# Fitting a nanobody to a BlaI/MecI/CopY family regulator

The site on this transcriptional regulator from Mycobacteriales mixes charged, polar and hydrophobic side chains across helices and loops. A binder must cover the greasy patches while giving partners to the polar groups it takes out of water.

Target sequence: MPKRETTPITVLGGAKRRPERRFTRKKQLGDLEKLVMDYLWSVNTPTTVRQVHEAISLHRSLAYTTVMTVMNRLARKDLLTQHRDSRAHRFSPTQAQSELVANMMVDALHEAPEPNGRSTALMRFVGKVGVDELATLRRTLAELDDATLRGRSA

Starting nanobody (VHH): QVQLVESGGGSVQPGESLRLSCQASGRFFTLLFMAWYRQAPGKQRELVARITNGGTATYGDSAWGRFTISRDNTRNTVYLQMTSLNVEDTAVYYCNGRRIIYRGGIEVYDYWGRGTQVTVSS

In silico complex, binder last:
């Protein structure tokens, strides 16, 4: 089911999005972004800025408005989805953490040099995983193929 | 790095349907969140629909219930199926691709197409 999204639209150029701030501020903001994402993945439920602030302030002294700014920035980056269903704006991760890990693995694979670099990297990856991971991989691929065949045979 | 080319725009009458396509070049398509934006004359560009690389779709207020975004990762293509079009849907429609990189911090790179015109006139 598609979700309705009311996040404000920022018009961006056709290339890269870069923070406008100095890199000292960018690094501090980036560290806080990761802390917020880690928390929101751990609770796995739509969460208000206040709730996040309370949880994160156990480890750092942070202003409420700083947390709000970071969460809005994460929503603009599509890392968070903002829900406007009633009184308080709640946020949840746009993707599960497992999807983020999968994206990172694919992104790392794309660092491989041309030509055939991706195939070679995959072969070396398979050679590095253990027998249990190979069995899991085989089972997962078989389940995916079976789901595809059922869709075609129905 | 990534080039986006829209197609499928044109002129239609109210109530009719159109399907927009956006072809992406490059090897990063399966990492991209894809989106359609539109801009009518004298108005700000607004989100129409977004779809994650995993296939989860969200829609802007103007598109809800009438438009469907989808993607085909084997063809590096994202689609916008528009139905029940009205004159207020007249705009240039832009394809957006967003790459999100998780290293040290979170970096976002946006790619934009040149747009395709959709005109709905009675």
């Amino acid at each position: 089911m598609p979700k309705r999204e009311t996040t404000p639209i920022t018009v961006l150029g056709g290339a890269k999005r870069r923070p406008e701030r100095r890199f000292t501020r960018k690094k501090q903001l980036g560290d806080l972004e990761k802390l917020v994402m880690d928390y929101l993945w751990s609770v796995n439920t739509p969460t208000t800025v206040r709730q996040v602030h309370e949880a994160i302030s156990l480890h750092r002294s942070l202003a409420y408005t700083t947390v709000m700014t970071v969460m809005n920035r994460l929503a603009r980056k599509d890392l968070l989805t903002q829900h406007r269903d009633s009184r308080a704006h709640r946020f949840s991760p746009t993707q599960a953490q497992s999807e983020l890990v999968a994206n990172m693995m694919v992104d790392a694979l794309h660092e491989a040099p041309e030509p055939n670099g991706r195939s070679t990297a995959l072969m070396r990856f398979v050679g590095k995983v253990g027998v249990d991971e190979l069995a899991t991989l085989r089972r997962t691929l078989a389940e995916l193929d079976d789901a595809t065949l059922r869709g075609r045979s129905a | 790095q990534v080039q986006l080319v829209e197609s499928g725009g044109g002129s239609v009458q109210p109530g009719e349907s159109l399907r927009l396509s956006c072809q992406a070049s490059g090897r990063f398509f399966t990492l991209l969140f894809m989106a359609w934006y539109r801009q009518a004359p004298g108005k700000q560009r607004e989100l129409v629909a977004r779809i994650t690389n995993g296939g989860t779709a969200t829609y802007g207020d103007s598109a809800w219930g009438r438009f469907t975004i989808s993607r085909d990762n084997t063809r590096n293509t994202v689609y916008l199926q528009m139905t029940s079009l009205n004159v207020e849907d007249t705009a240039v429609y832009y394809c957006n691709g967003r790459r999100i990189i998780y290293r040290g911090g979170i970096e976002v790179y946006d790619y934009w197409g040149r747009g395709t015109q959709v005109t709905v006139s009675s």

Numbering is sequential along each chain and follows no antibody scheme. However plausible, all structures and binding effects here are computed, not measured.

At the start, the binder's CDR1 lies along the target helix bearing N103, D107 and H110. CDR2 reaches target D78 and Q95, and CDR3 covers target R76 to L79. Each round mutates the incumbent, the best design so far.

## Round 1: Y59->N

Predicted binding for Y59->N is on a par with the starting design, which stays the incumbent. The pose shifts, but neither side chain at this CDR2 position holds a lasting contact with the target.

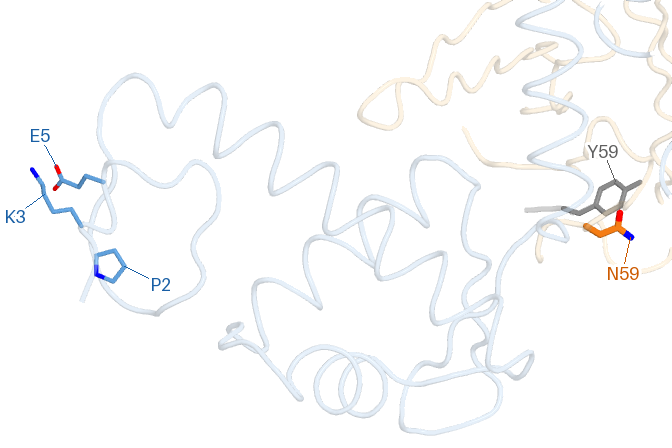
Y59->N, with the old side chain in gray, the new one in orange and target P2, K3 and E5 in blue. Here and below, any dashes link polar atoms that lie close in one sampled model; only those that persist from model to model count as bonds in the text.

## Round 2: L31->I and N53->S

The prediction for L31->I with N53->S is favorable, and both are carried forward. In CDR1, isoleucine rests against target N103, V106 and D107, as leucine does. In CDR2, serine preserves the hydrogen bonds to target Q95 and N103. With the same partners in a shifted pose, better shape matching may be the cause, though this round cannot divide the credit.

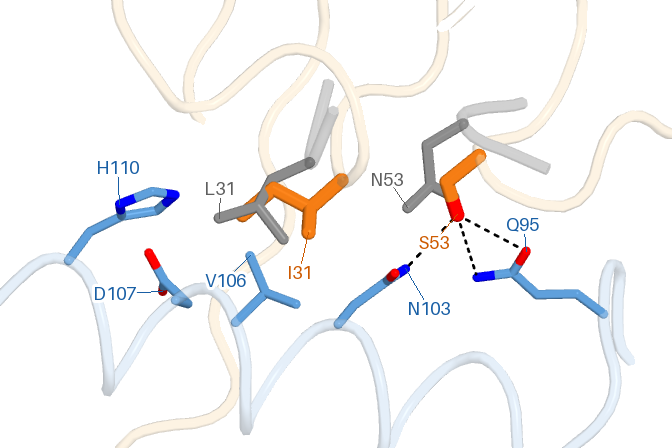
L31->I and N53->S with target Q95, N103, V106, D107 and H110.

## Round 3: I31->Q and R50->H

I31->Q with R50->H is a predicted impairment and is dropped. Glutamine still touches target V106 and forms hydrogen bonds to target D107 and the N103 backbone. In CDR2, histidine replaces a salt bridge to target D78 with a hydrogen bond. Binder T52 and G54 also bond to target Q95, but the new bonds may not repay the lost charge pairing and nonpolar packing.

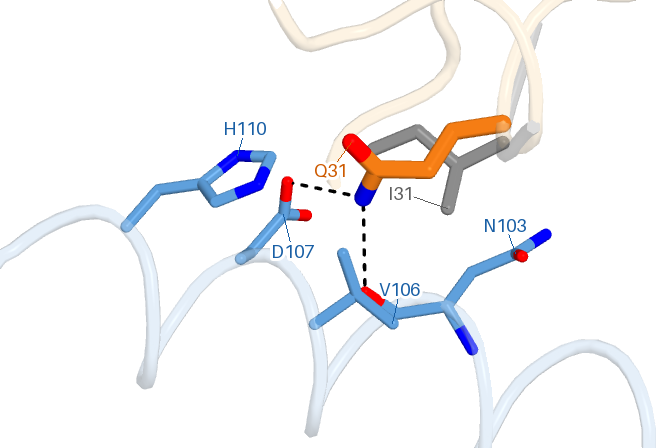
I31->Q with target N103, V106, D107 and H110.

## Round 4: F28->K and Y102->V

Think of F28->K with Y102->V as neutral for predicted binding, so the incumbent stands. The CDR1 lysine trades packing against target H110 for salt bridges to target D107 and E111, while binder R103 loses its own bridge to that glutamate. The CDR3 valine retains target L100 and M104 but misses L79. Gains and losses may cancel.

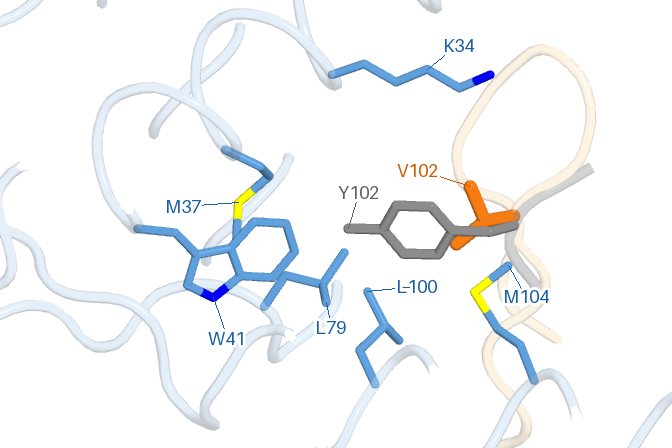
Y102->V with target K34, M37, W41, L79, L100 and M104.

## Round 5: F28->I and I101->V

F28->I with I101->V is estimated to leave binding about unchanged, and neither is kept. Although the pose moves, isoleucine takes over the ring's contact with target H110, suggesting that an aromatic is optional there. Binder position 101, in CDR3, only grazes target D107 either way.

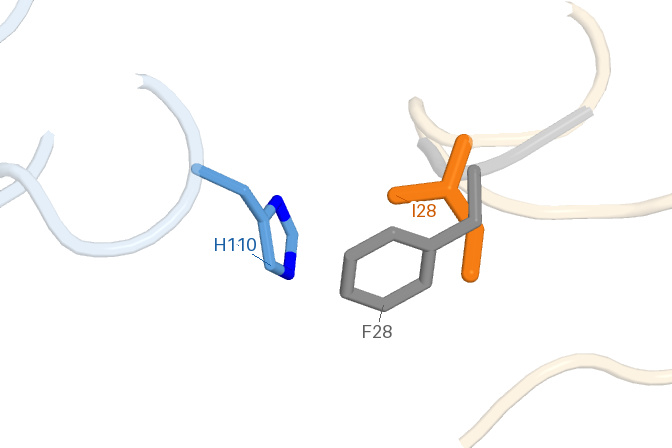
F28->I with target H110, the old binder laid onto the new pose.

## Round 6: I31->L and I106->K

For I31->L with I106->K, the result is a large loss in predicted binding, and the pair is discarded. In the incumbent, I31 meets target N103, V106 and D107, while CDR3's I106 lies against target K77 and L79. The variant cannot be placed reliably, so its contacts are unknown. Repulsion between the new lysine and target K77 is plausible but not isolated.

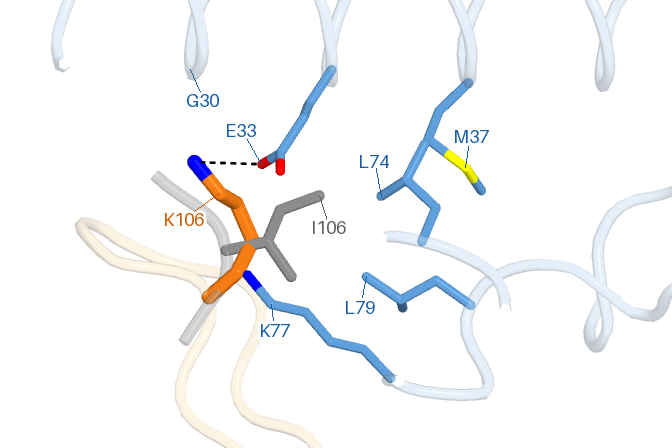
I106->K with target G30, E33, M37, L74, K77 and L79.

## Round 7: F33->I

F33->I has essentially no predicted effect, and the incumbent remains. The CDR1 phenylalanine touches target D78 and Q95, whereas isoleucine reaches only the latter. As the pose shifts, binder T52 settles against target Q95, and binder S53 and G54 form hydrogen bonds to target E99, perhaps compensating.

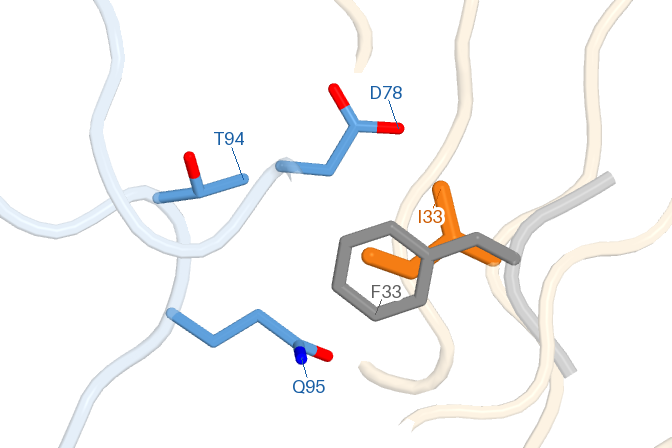
F33->I with target D78, T94 and Q95.

## Round 8: I106->L

I106->L is expected to impair binding and is not kept. Leucine retains the backbone hydrogen bond to target K77 and adds one to target E33, but its packing moves from K77 to E33. The pose shifts, and binder Y102 loses target L79. Since the two side chains are isomers, shape probably matters here.

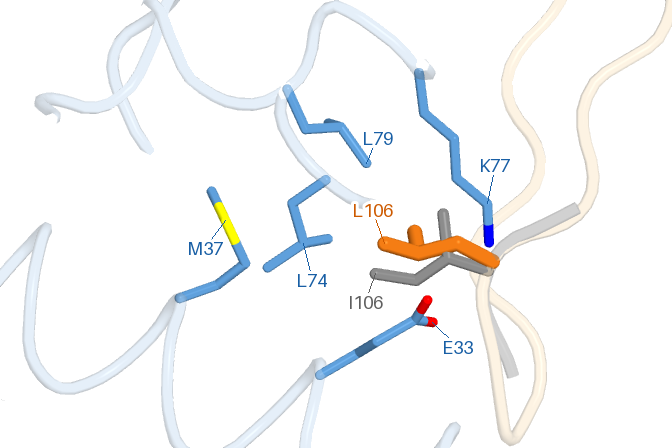
I106->L with target E33, M37, L74, K77 and L79.

## Round 9: R98->Y

Think of R98->Y as a steep downgrade to predicted binding, leaving the incumbent in place. This CDR3 arginine forms a salt bridge with target D78 and a hydrogen bond to the target R76 backbone. Tyrosine still bonds to the aspartate and meets target R17 in an altered pose, but a neutral ring apparently cannot replace the charge and backbone contact.

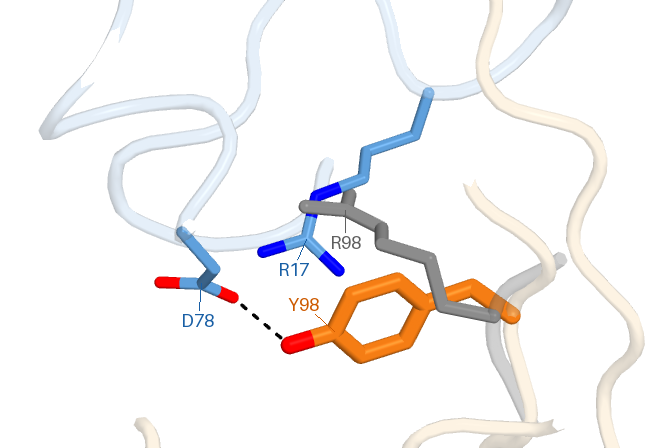
R98->Y with target R17 and D78, the old binder laid onto the new pose.

## Round 10: S53->Y

S53->Y is estimated to diminish binding sharply and is dropped. Serine's hydrogen bonds to target Q95 and N103 disappear, and tyrosine merely brushes target E99. Binder Y102 also loses target L79. The ring is probably too bulky to put its hydroxyl where serine's sits.

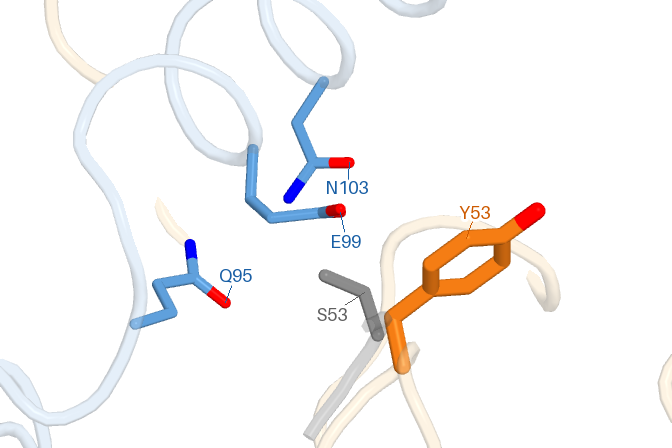
S53->Y with target Q95, E99 and N103.

## Round 11: R50->F and R99->M

With R50->F and R99->M, computed binding falls far below the incumbent's, so both arginines stay. Binder R50 pairs with target D78, and CDR3's R99 with target D107. No trustworthy pose emerges for the variant. Leaving two carboxylates facing nonpolar side chains is a likely cause, though each mutation's share is unknown.

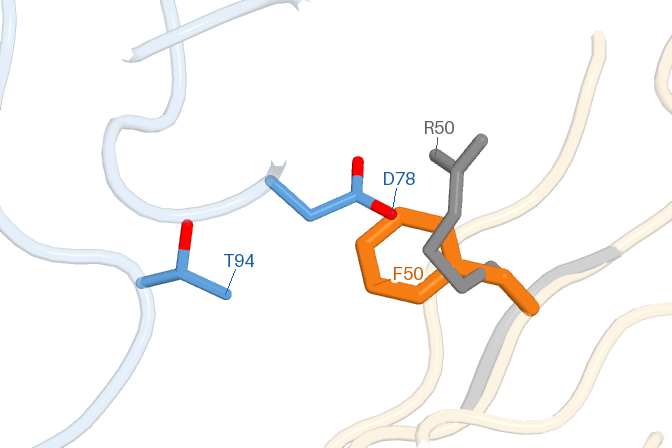
R50->F with target D78 and T94, the variant laid onto the earlier design's pose.

## Round 12: T30->Y and F33->L

The prediction for T30->Y with F33->L, both in CDR1, is unfavorable, and neither is retained. Tyrosine leans on target V106, which threonine hardly reaches. Leucine keeps target D78 but gives up Q95, and binder Y102 slips off target L79. Either mutation could be responsible.

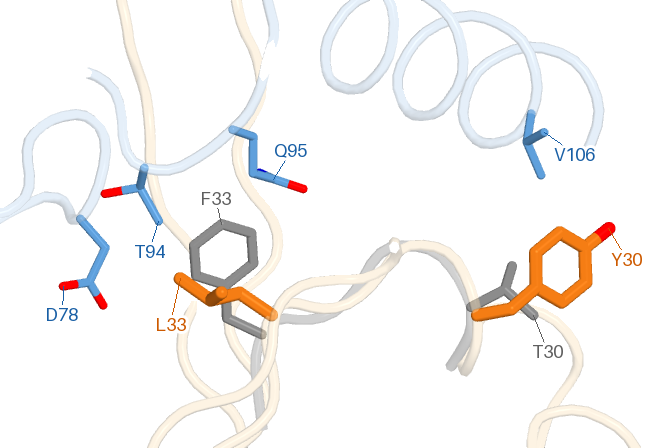
F33->L and T30->Y with target D78, T94, Q95 and V106.

## Round 13: I106->A

I106->A is a predicted improvement and joins the incumbent. Alanine stops packing against target K77 but keeps the backbone hydrogen bond to it, adds another to target E33 and still touches target L79. Binder Y102 moves from target L79 onto target M37 and W41. Leucine also gains the bond to target E33 yet fares worse, so the likelier explanation is that a small side chain lets the tyrosine reach this hydrophobic patch.

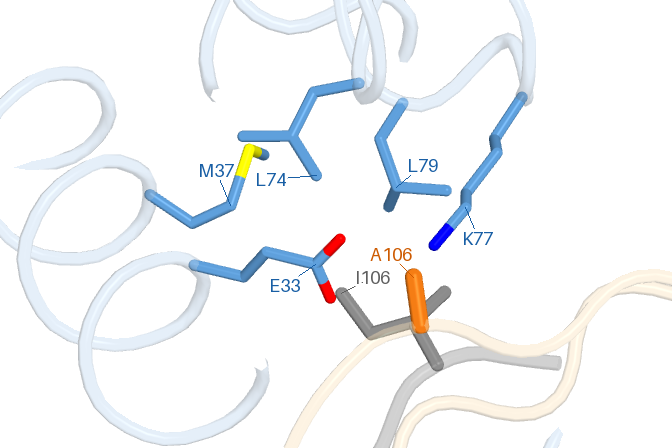
I106->A with target E33, M37, L74, K77 and L79.

## Round 14: F33->I and Y59->D

Think of F33->I with Y59->D as an upgrade to modelled binding, and both are carried forward. Isoleucine holds target D78 and Q95 while releasing T94. Binder R50 gains a hydrogen bond to target T81, binder S53 gains one to target E99, and binder T52 meets target Q95. Binder position 59 still has no stable contact, so contacts do not explain its part. F33->I alone is neutral in round 7, so the gain may depend on the aspartate or on binder A106.

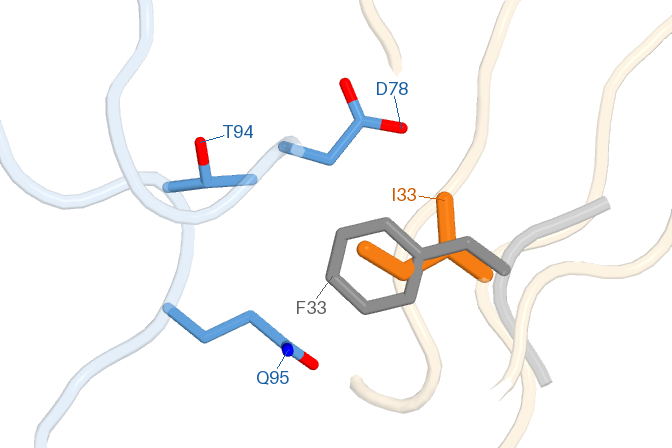
F33->I with target D78, T94 and Q95.

## Round 15: I31->L

I31->L is estimated to weaken binding, so isoleucine stays. Both residues sit against target N103, V106 and D107, and the contacts alone do not explain the difference. Isoleucine's branch near the backbone may fit this helix surface better, which would be consistent with round 2.

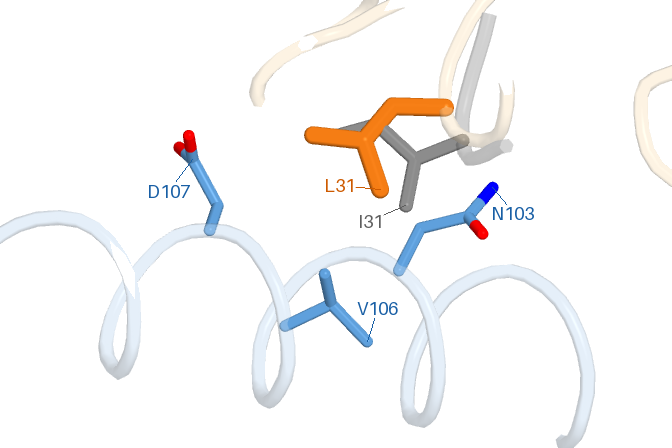
I31->L with target N103, V106 and D107.

## Round 16: G105->R

Predicted binding for G105->R shows parity with the incumbent, which keeps its glycine. This CDR3 residue skims target G30 and E33. Arginine likewise only skims the glutamate and forms no salt bridge, so a nearby opposite charge seems insufficient.

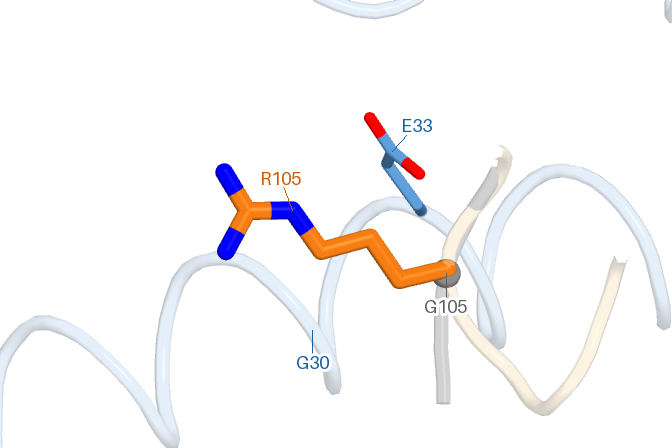
G105->R with target G30 and E33.

## Round 17: R98->Y

On the updated incumbent, R98->Y is predicted to be strongly unfavorable and is discarded. Arginine engages target D78 and the R76 backbone, while the tyrosine variant yields no dependable pose. Agreement with round 9 suggests that the intervening mutations have not relieved the need for this arginine.

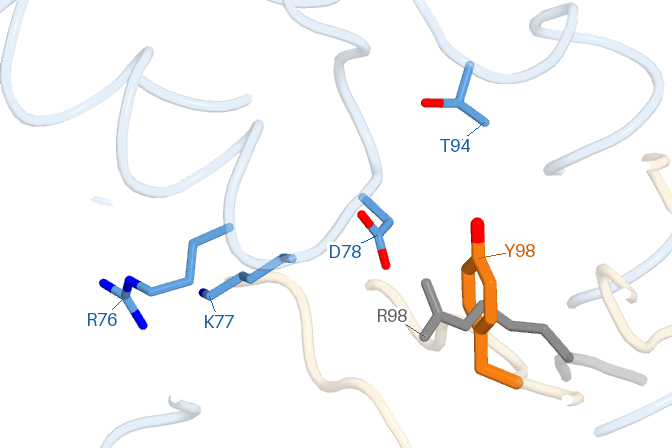
R98->Y with target R76, K77, D78 and T94.

## Round 18: R27->K

R27->K is a predicted wash and is not adopted. The CDR1 arginine forms a salt bridge with target E114 but sits near the positive target R118. Lysine loses both the attraction and the repulsion, stays against target H110 and bonds to its backbone. These changes may balance.

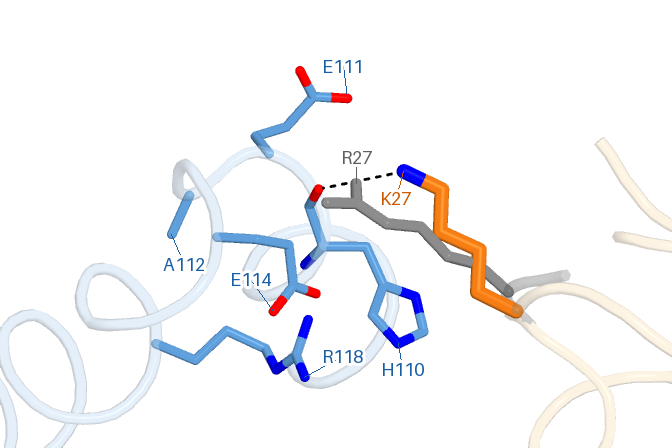
R27->K with target H110, E111, A112, E114 and R118.

## The resulting design

The best design is the one from round 14, carrying L31->I, F33->I, N53->S, Y59->D and I106->A. It is predicted to bind far better than the start, with a confidently modelled interface.

Final sequence: QVQLVESGGGSVQPGESLRLSCQASGRFFTILIMAWYRQAPGKQRELVARITSGGTATDGDSAWGRFTISRDNTRNTVYLQMTSLNVEDTAVYYCNGRRIIYRGGAEVYDYWGRGTQVTVSS

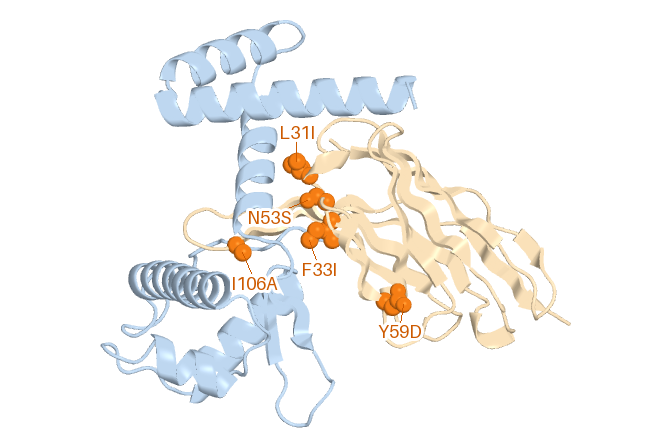
The whole final complex, with the target in pale blue, the binder in pale orange and side chains that differ from the start as orange spheres.

## What this target wants from a binder

The predictions favor positive partners for the target's central aspartates: binder R50 and R98 for target D78, and binder R99 for target D107. The evidence is clearest for R98, the only one of the three mutated alone.

Around these charges, they favor compact side chains. Binder I31 suits the helix at target V106, and binder S53 bonds to target Q95, E99 and N103. Binder A106 holds target E33 and K77 through its backbone, apparently leaving room for binder Y102 on target M37 and W41, while binder I100 covers target L79 and L100. Binder I33, against target D78 and Q95, shows a benefit only in the design that also has D59 and A106.

The predictions disfavor tyrosine at binder positions 53 and 98 and leucine at 31 and 106. Paired mutations also caution against lysine at 106 and against removing the charges at 50 and 99. Binder positions 27, 28, 101 and 105 tolerate the mutations tried, without predicted gain.